Substitutions in a nanobody against a Chloroflexota C-type cytochrome

Target, a C-type cytochrome from a Chloroflexota bacterium: MLSATAKWGFALILVLLLTGCADWSEFSRRVENPYPGDVAVVARGNTLYVAQGCAVCHGEKGAGNGPEAARLPVPPPDFTNRERMITRSDPDLFWAIVRGRERGQMPAYAEKLSENEIWDLVNYLRSLYQ

Starting nanobody, numbered sequentially: QVQLQESGGGLVQAGGSLRLSCAASEHTYKLLYSGWFRQAPGKEREFVAAILAGGGSAYYADSVKGRFTISRDNAKRTQYLQMSSLKPEDTAVYYCAAEYLVTRGGRTEIYDYWGQGTQVTVSS

A model of the two together, with the target as the first chain:
Amino acid sequence: MLSATAKWGFALILVLLLTGCADWSEFSRRVENPYPGDVAVVARGNTLYVAQGCAVCHGEKGAGNGPEAARLPVPPPDFTNRERMITRSDPDLFWAIVRGRERGQMPAYAEKLSENEIWDLVNYLRSLYQ
Amino acid sequence: QVQLQESGGGLVQAGGSLRLSCAASEHTYKLLYSGWFRQAPGKEREFVAAILAGGGSAYYADSVKGRFTISRDNAKRTQYLQMSSLKPEDTAVYYCAAEYLVTRGGRTEIYDYWGQGTQVTVSS
Repeated sequence: MLSATAKWGFALILVLLLTGCADWSEFSRRVENPYPGDVAVVARGNTLYVAQGCAVCHGEKGAGNGPEAARLPVPPPDFTNRERMITRSDPDLFWAIVRGRERGQMPAYAEKLSENEIWDLVNYLRSLYQ
Repeated sequence: QVQLQESGGGLVQAGGSLRLSCAASEHTYKLLYSGWFRQAPGKEREFVAAILAGGGSAYYADSVKGRFTISRDNAKRTQYLQMSSLKPEDTAVYYCAAEYLVTRGGRTEIYDYWGQGTQVTVSS
């Protein structure tokens, strides 16, 4: 005997899965760096990098060699590596700071920093491979 | 767990205004960002507006830019969508949504939460 209830249950699960997902991609693509490479913005980013403790993992010069780096399962990126950094877009860097990375290994800054402060950090990170 | 509750939908004439509210239940999760989506009959759910938890610029779909304003009151855990110059094509179910960072047992993951939706109907 084949059960019709199994087919109905499967259909209900599929419907619920489809309705449960948010597509934030239109939002996430709209962000733009408002002052790319601006000297004052880079200076503020440096101040934030220090104040937020980024160097503990990323190193004082952003080389991925901070005192806690060796304890991390996924190594921090080396922001001084131009070849790697130019493959990452400004929005990619921005969203990494907003959301955090590596399931919280890098903390999220969405509640700690304003949008403009996060852009200050992005511009500072870009300065490190110049 | 977070629960999102919309209010403020209803029937309004074209050119009119409505304000939608979305309140989040008390929680310990970190908000990343929140916003509004809508679904008109026979159409796919679409993005309307969003704002970061820490403040800053609001982001809008092109179809609502200049007419809709999103805002957030962090003390009340509530976001708002002020809708002005409403058109019949704005008729839809409006959903509040938010992304949270959740840490359990040393693991941190991102979760989406949705409200139940509120109907907005714009008559000509």

All structures and binding outcomes here are computed predictions, and none has been measured.

1. Q: What do valine in place of Leu52 (CDR2) and isoleucine in place of Ala97 (CDR3) do? A: The mutant is predicted to bind far worse, with no reliable pose. Leu52 packs against target Phe27, Phe94, Trp95 and Glu115, and Ala97 against target Trp24. Valine may fall short, or isoleucine may crowd the tryptophan.

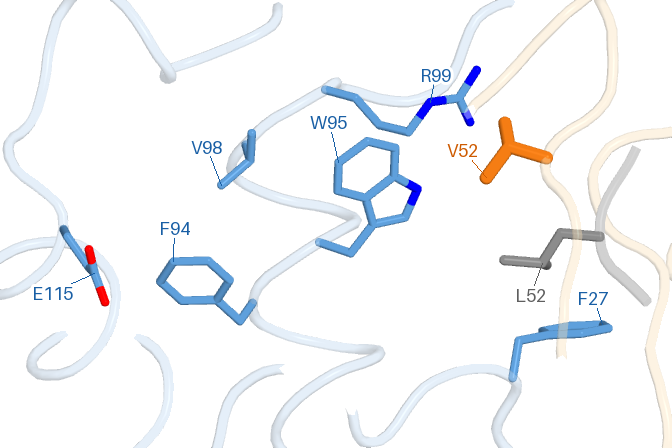
Valine in place of Leu52 near target Phe27, Phe94 and Trp95, with the old side chain gray, the new orange and target residues blue. The close-ups each come from a single predicted structure, whose polar contacts are dashed; the text goes by what most predictions agree on, which may be fewer bonds.

2. Q: What about asparagine in place of Leu52, histidine in place of Ser57, leucine in place of Ala97 and glutamate in place of Thr108? A: Predicted binding is far worse, and placement is uncertain. Polar asparagine may suit Leu52's aromatic surroundings poorly, though any substitution could be responsible.

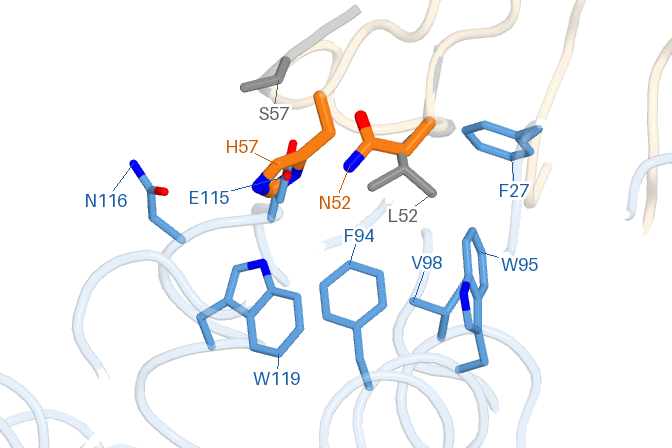
Asparagine in place of Leu52 and histidine in place of Ser57, overlaid on the earlier pose near target Phe27 and Glu115.

3. Q: How do proline in place of Leu31, phenylalanine in place of Tyr33, arginine in place of Leu52 and lysine in place of Tyr111 fare? A: This mutant is predicted to bind far worse, without a dependable pose. Phenylalanine cannot make Tyr33's hydrogen bond to target Arg99, and arginine may bury a charge among aromatic rings.

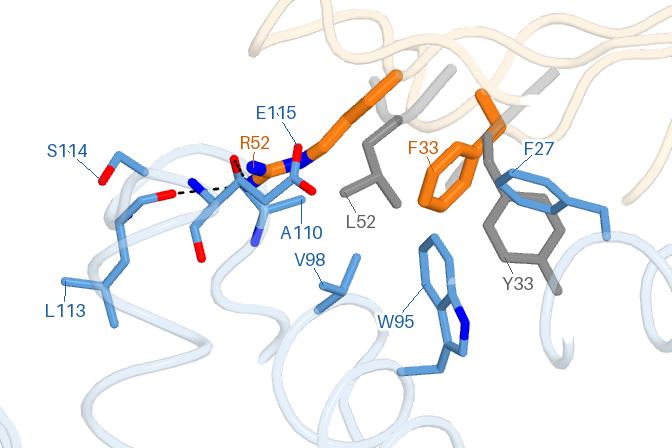
Arginine in place of Leu52 and phenylalanine in place of Tyr33, near target Phe27 and Trp95.

4. Q: What follows from serine in place of both Gly54 and Gly56 in CDR2? A: The mutant is predicted to bind better and becomes the running best. The pose shifts, exchanging Gly54's backbone hydrogen bond with target Ala110 for bonds from both serines to target Glu115. Hydroxyls suit that carboxylate, and binder Glu99 also gains a salt bridge to target Arg99.

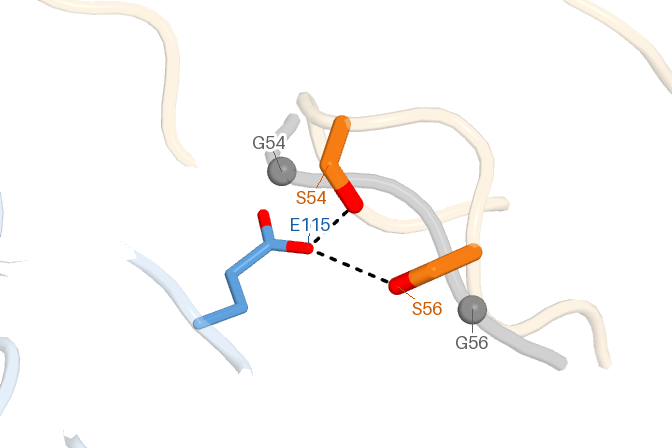
Serine in place of Gly54 and Gly56 beside target Glu115, with the old binder overlaid on the new pose.

5. Q: What comes of methionine in place of Ser34 (CDR1) and proline in place of Ile110 (CDR3)? A: Predicted binding is worse. Methionine, like serine, only grazes target Trp24, while proline gives up Ile110's packing on target Arg99. Ser54 also loses a hydrogen bond to target Glu115, which may contribute.

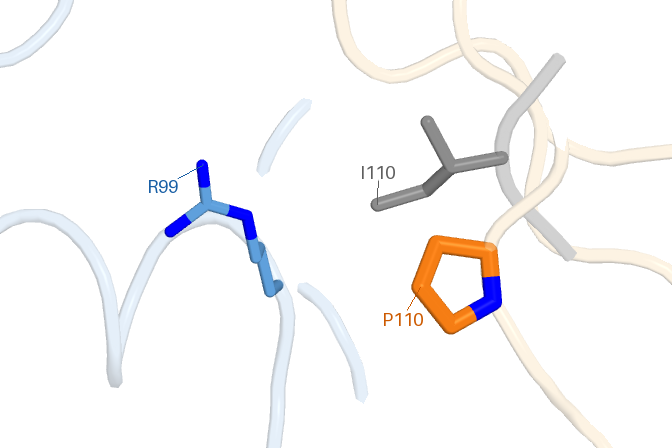
Proline in place of Ile110, near target Arg99.

6. Q: How do methionine in place of Tyr33 (CDR1) and lysine in place of Tyr111 (CDR3) compare? A: The pair is predicted to bind better and is carried forward. Methionine loses the hydrogen bond to target Arg99 but still packs against target Trp24, Phe27 and Trp95, perhaps fitting them more flexibly. Position 111 makes no lasting contact either way, and Ser56 loses its bond to target Glu115.

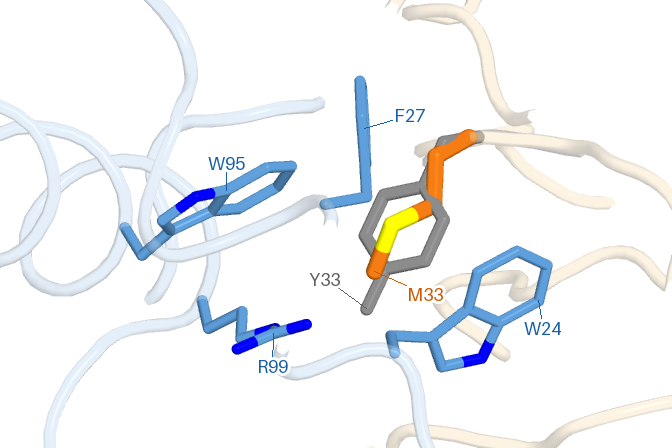
Methionine in place of Tyr33, among target Trp24, Phe27, Trp95 and Arg99.

7. Q: What about tryptophan in place of Lys30, phenylalanine in place of Ser34, phenylalanine in place of Ile51 and lysine in place of Ala53? A: The mutant is predicted to bind far worse. Position 30 keeps target Glu111 but loses target Ala110, and Ala53's backbone bond to target Glu115 disappears. Neither phenylalanine adds packing, so the bulk may simply disturb the fit.

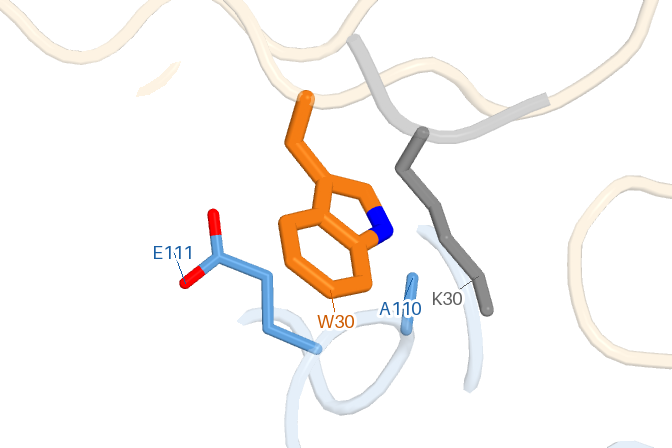
Tryptophan in place of Lys30, near target Ala110 and Glu111.

8. Q: What happens with leucine in place of Ser54 (CDR2) and arginine in place of Thr103 (CDR3)? A: Far worse binding is predicted. Leucine packs against target Val98, Ala110 and Glu115, and arginine gains a salt bridge to target Glu111. However, positions 53 and 54 lose their hydrogen bonds to target Glu115, which probably matter more.

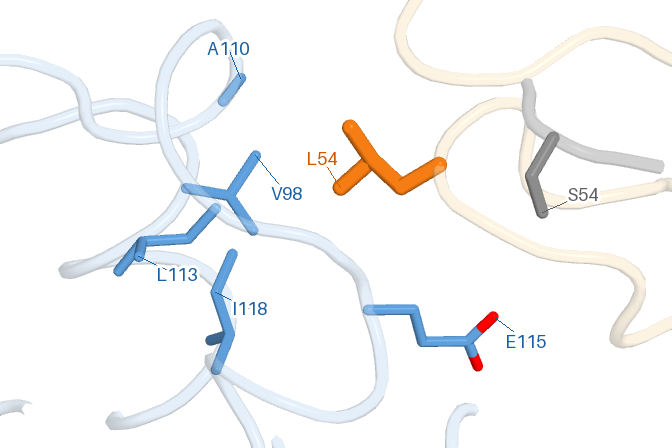
Leucine in place of Ser54 near target Val98, Ala110 and Glu115, with the old binder overlaid on the new pose.

9. Q: How do glutamine in place of Leu32 (CDR1) and threonine in place of Ser57 (CDR2) fare? A: They are predicted to bind far worse, leaving the pose unresolved. Leu32 rests against target Val98, a nonpolar partner that may suit glutamine poorly. Ser57 has only marginal contacts.

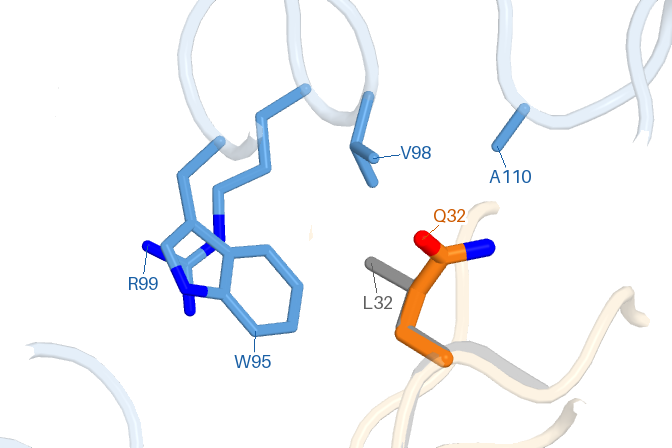
Glutamine in place of Leu32, overlaid on the earlier pose near target Val98.

10. Q: What results from glycine in place of both Tyr29 and Ser57, valine in place of Tyr59 and proline in place of Ile110? A: This mutant is predicted to bind better and becomes the running best. Valine keeps packing on target Phe27 and Arg30 but loses target Glu26 and the hydrogen bond to Arg30, which gains one from binder Tyr60's backbone. The glycines and proline contact little or nothing, so the contacts do not clearly explain the gain.

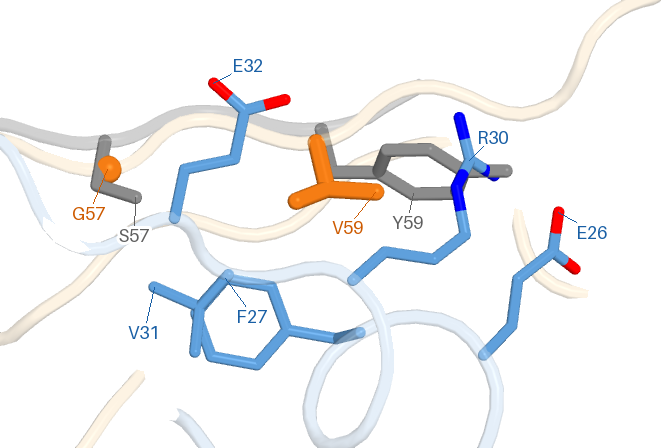
Valine in place of Tyr59 and glycine in place of Ser57, near target Phe27, Arg30 and Val31.

11. Q: What about tryptophan in place of both Gly35 and Ile51, leucine in place of Ala50 and tyrosine in place of Ala53? A: Predicted binding is far worse, with no trustworthy pose. Gly35 and Ala50 lie by target Trp24, where larger side chains may not fit.

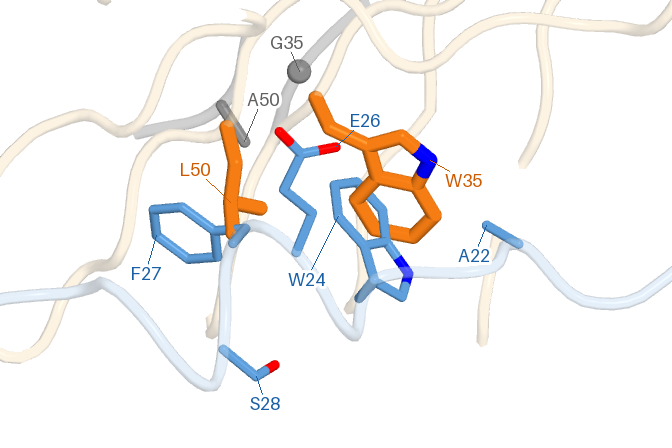
Leucine in place of Ala50 and tryptophan in place of Gly35, overlaid on the earlier pose near target Trp24 and Phe27.

12. Q: What do glutamine in place of Gly35, serine in place of Leu52, arginine in place of Ser54 and leucine in place of Pro110 do? A: The mutant is predicted to bind far worse and cannot be placed reliably. Replacing both Leu52's nonpolar bulk and the Ser54 hydroxyl that bonds to target Glu115 plausibly removes two anchors.

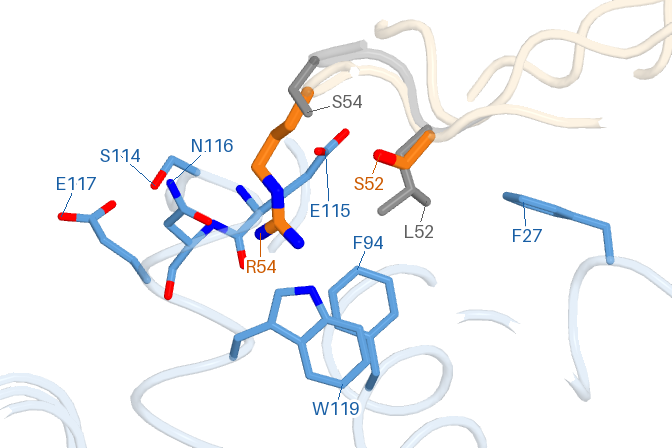
Serine in place of Leu52 and arginine in place of Ser54, overlaid on the earlier pose near target Phe27 and Glu115.

13. Q: How about phenylalanine in place of Gly29, arginine in place of Leu52, serine in place of Gly57 and tyrosine in place of Val59? A: Far worse binding is predicted, with an uncertain pose. Ser57 and Tyr59 were tolerated earlier, so suspicion falls mainly on arginine amid the target's aromatic rings.

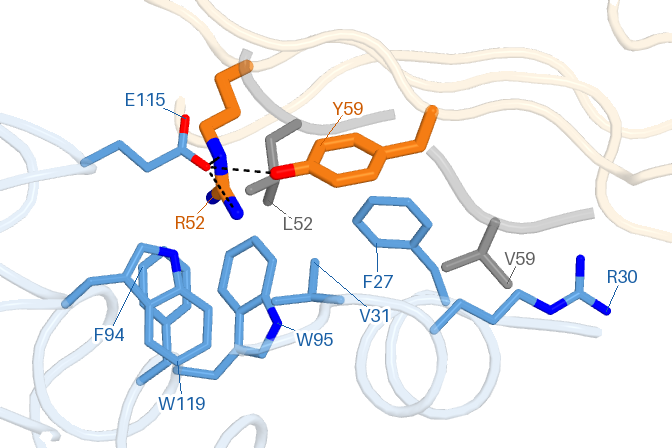
Arginine in place of Leu52 and tyrosine in place of Val59, near target Phe27, Arg30 and Trp95.

14. Q: What follows from phenylalanine in place of Leu32 (CDR1) and aspartate in place of Glu99 (CDR3)? A: The pair is predicted to bind far worse. Phenylalanine reaches beyond target Val98 to Phe94, Trp95 and Ala110, while aspartate keeps the salt bridge to target Arg99. Binder Lys30 loses its packing, but the contacts hardly explain so large a drop.

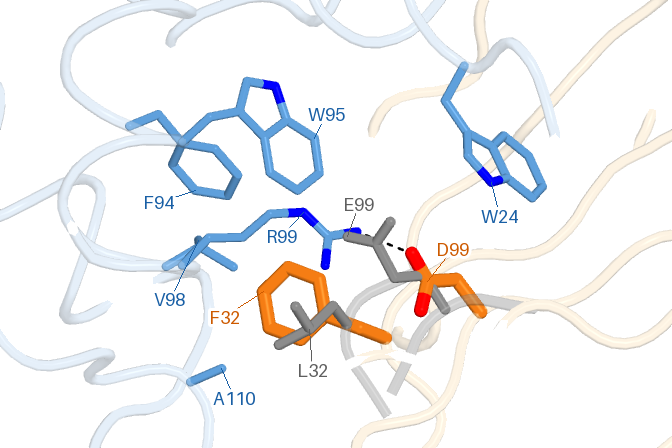
Phenylalanine in place of Leu32 and aspartate in place of Glu99, near target Trp95, Val98 and Arg99.

15. Q: What comes of proline in place of Gly57 (CDR2) and tryptophan in place of Leu101 (CDR3)? A: The mutant is predicted to bind worse. Both previously slight contacts grow, proline packing on target Val31 and tryptophan on target Arg99, Ala108, Ala110 and Glu111. Loop strain might offset this, but the contacts leave the cause unclear.

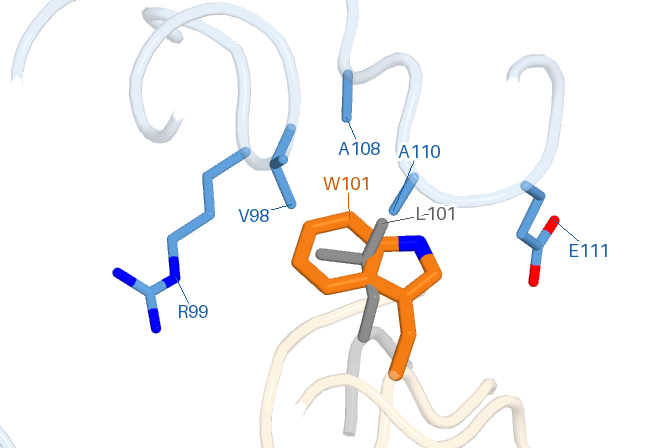
Tryptophan in place of Leu101, near target Arg99, Ala108, Ala110 and Glu111.

16. Q: How do phenylalanine in place of Lys30 (CDR1) and tryptophan in place of Ala50 (CDR2) fare? A: Predicted binding is far worse. Position 30 loses target Ala110, while position 50 adds target Trp95 to Trp24 and Phe27. The pose shifts, separating binder Leu32 from target Val98 and binder Met33 from target Phe27, which suggests crowding.

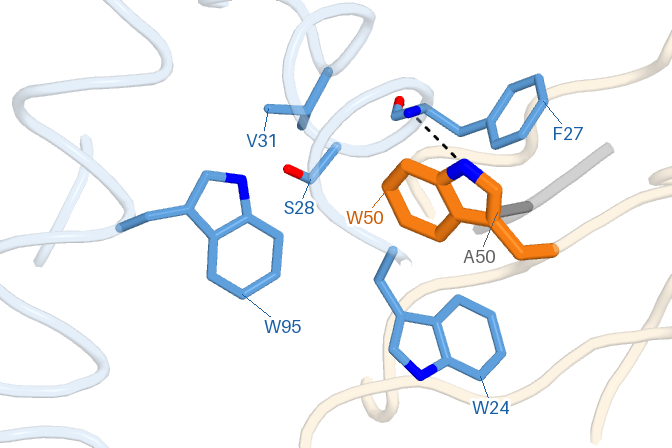
Tryptophan in place of Ala50, among target Trp24, Phe27 and Trp95.

17. Q: What about tyrosine in place of Ser34 (CDR1) and proline in place of Ser56 (CDR2)? A: This mutant is predicted to bind far worse. Tyrosine still only skims target Trp24, and position 56 trades a faint contact with target Glu115 for one with Asn116. These small changes do not explain the loss.

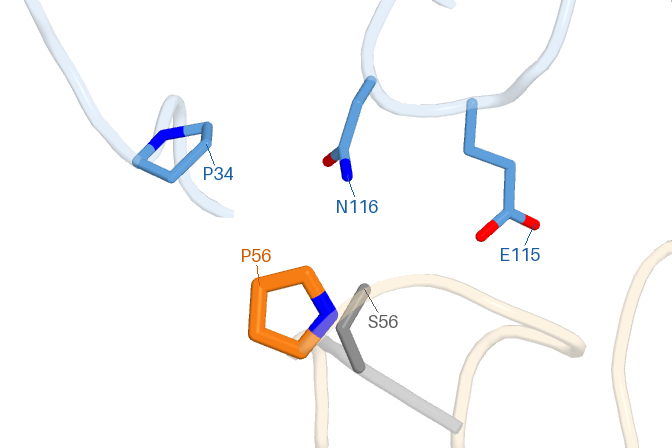
Proline in place of Ser56, near target Glu115 and Asn116.

The overall best combines the substitutions of mutants 4, 6 and 10 and is predicted to bind far better than the start: QVQLQESGGGLVQAGGSLRLSCAASEHTGKLLMSGWFRQAPGKEREFVAAILASGSGAVYADSVKGRFTISRDNAKRTQYLQMSSLKPEDTAVYYCAAEYLVTRGGRTEPKDYWGQGTQVTVSS

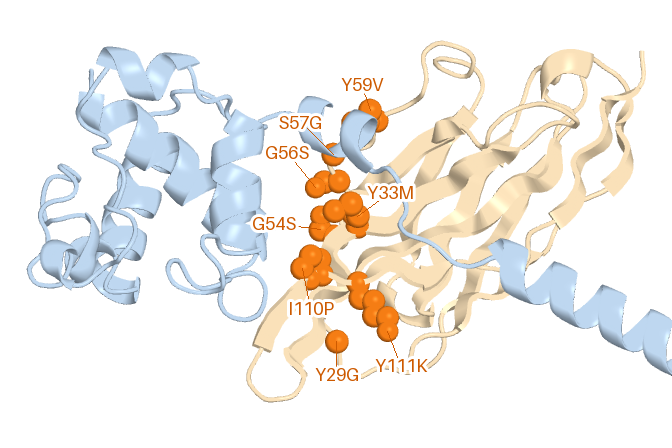
The final complex, with the target pale blue, the binder pale orange and side chains that differ from the start as orange spheres.

Since substitutions always came in groups, preferences at single positions are inferences. The predictions favor covering the target's helical aromatic patch (Trp24, Phe27, Phe94 and Trp95) with medium nonpolar side chains at binder Met33 and Leu52, and small ones at Ala50 and Ala97. Nearby, binder Leu32 meets target Val98, and binder Val59 meets target Phe27 and Arg30.

They also favor polar anchors: binder Ser54 and the Ala53 backbone bonding to target Glu115, Glu99 pairing with target Arg99, and Asp112 bonding to target Ala22 and Trp24. They disfavor replacing binder Leu52 or Ser54, putting aromatics at 30, and enlarging 34, 35, 50, 53 or 97. Extra contact from bulkier side chains is no guarantee of better predicted binding.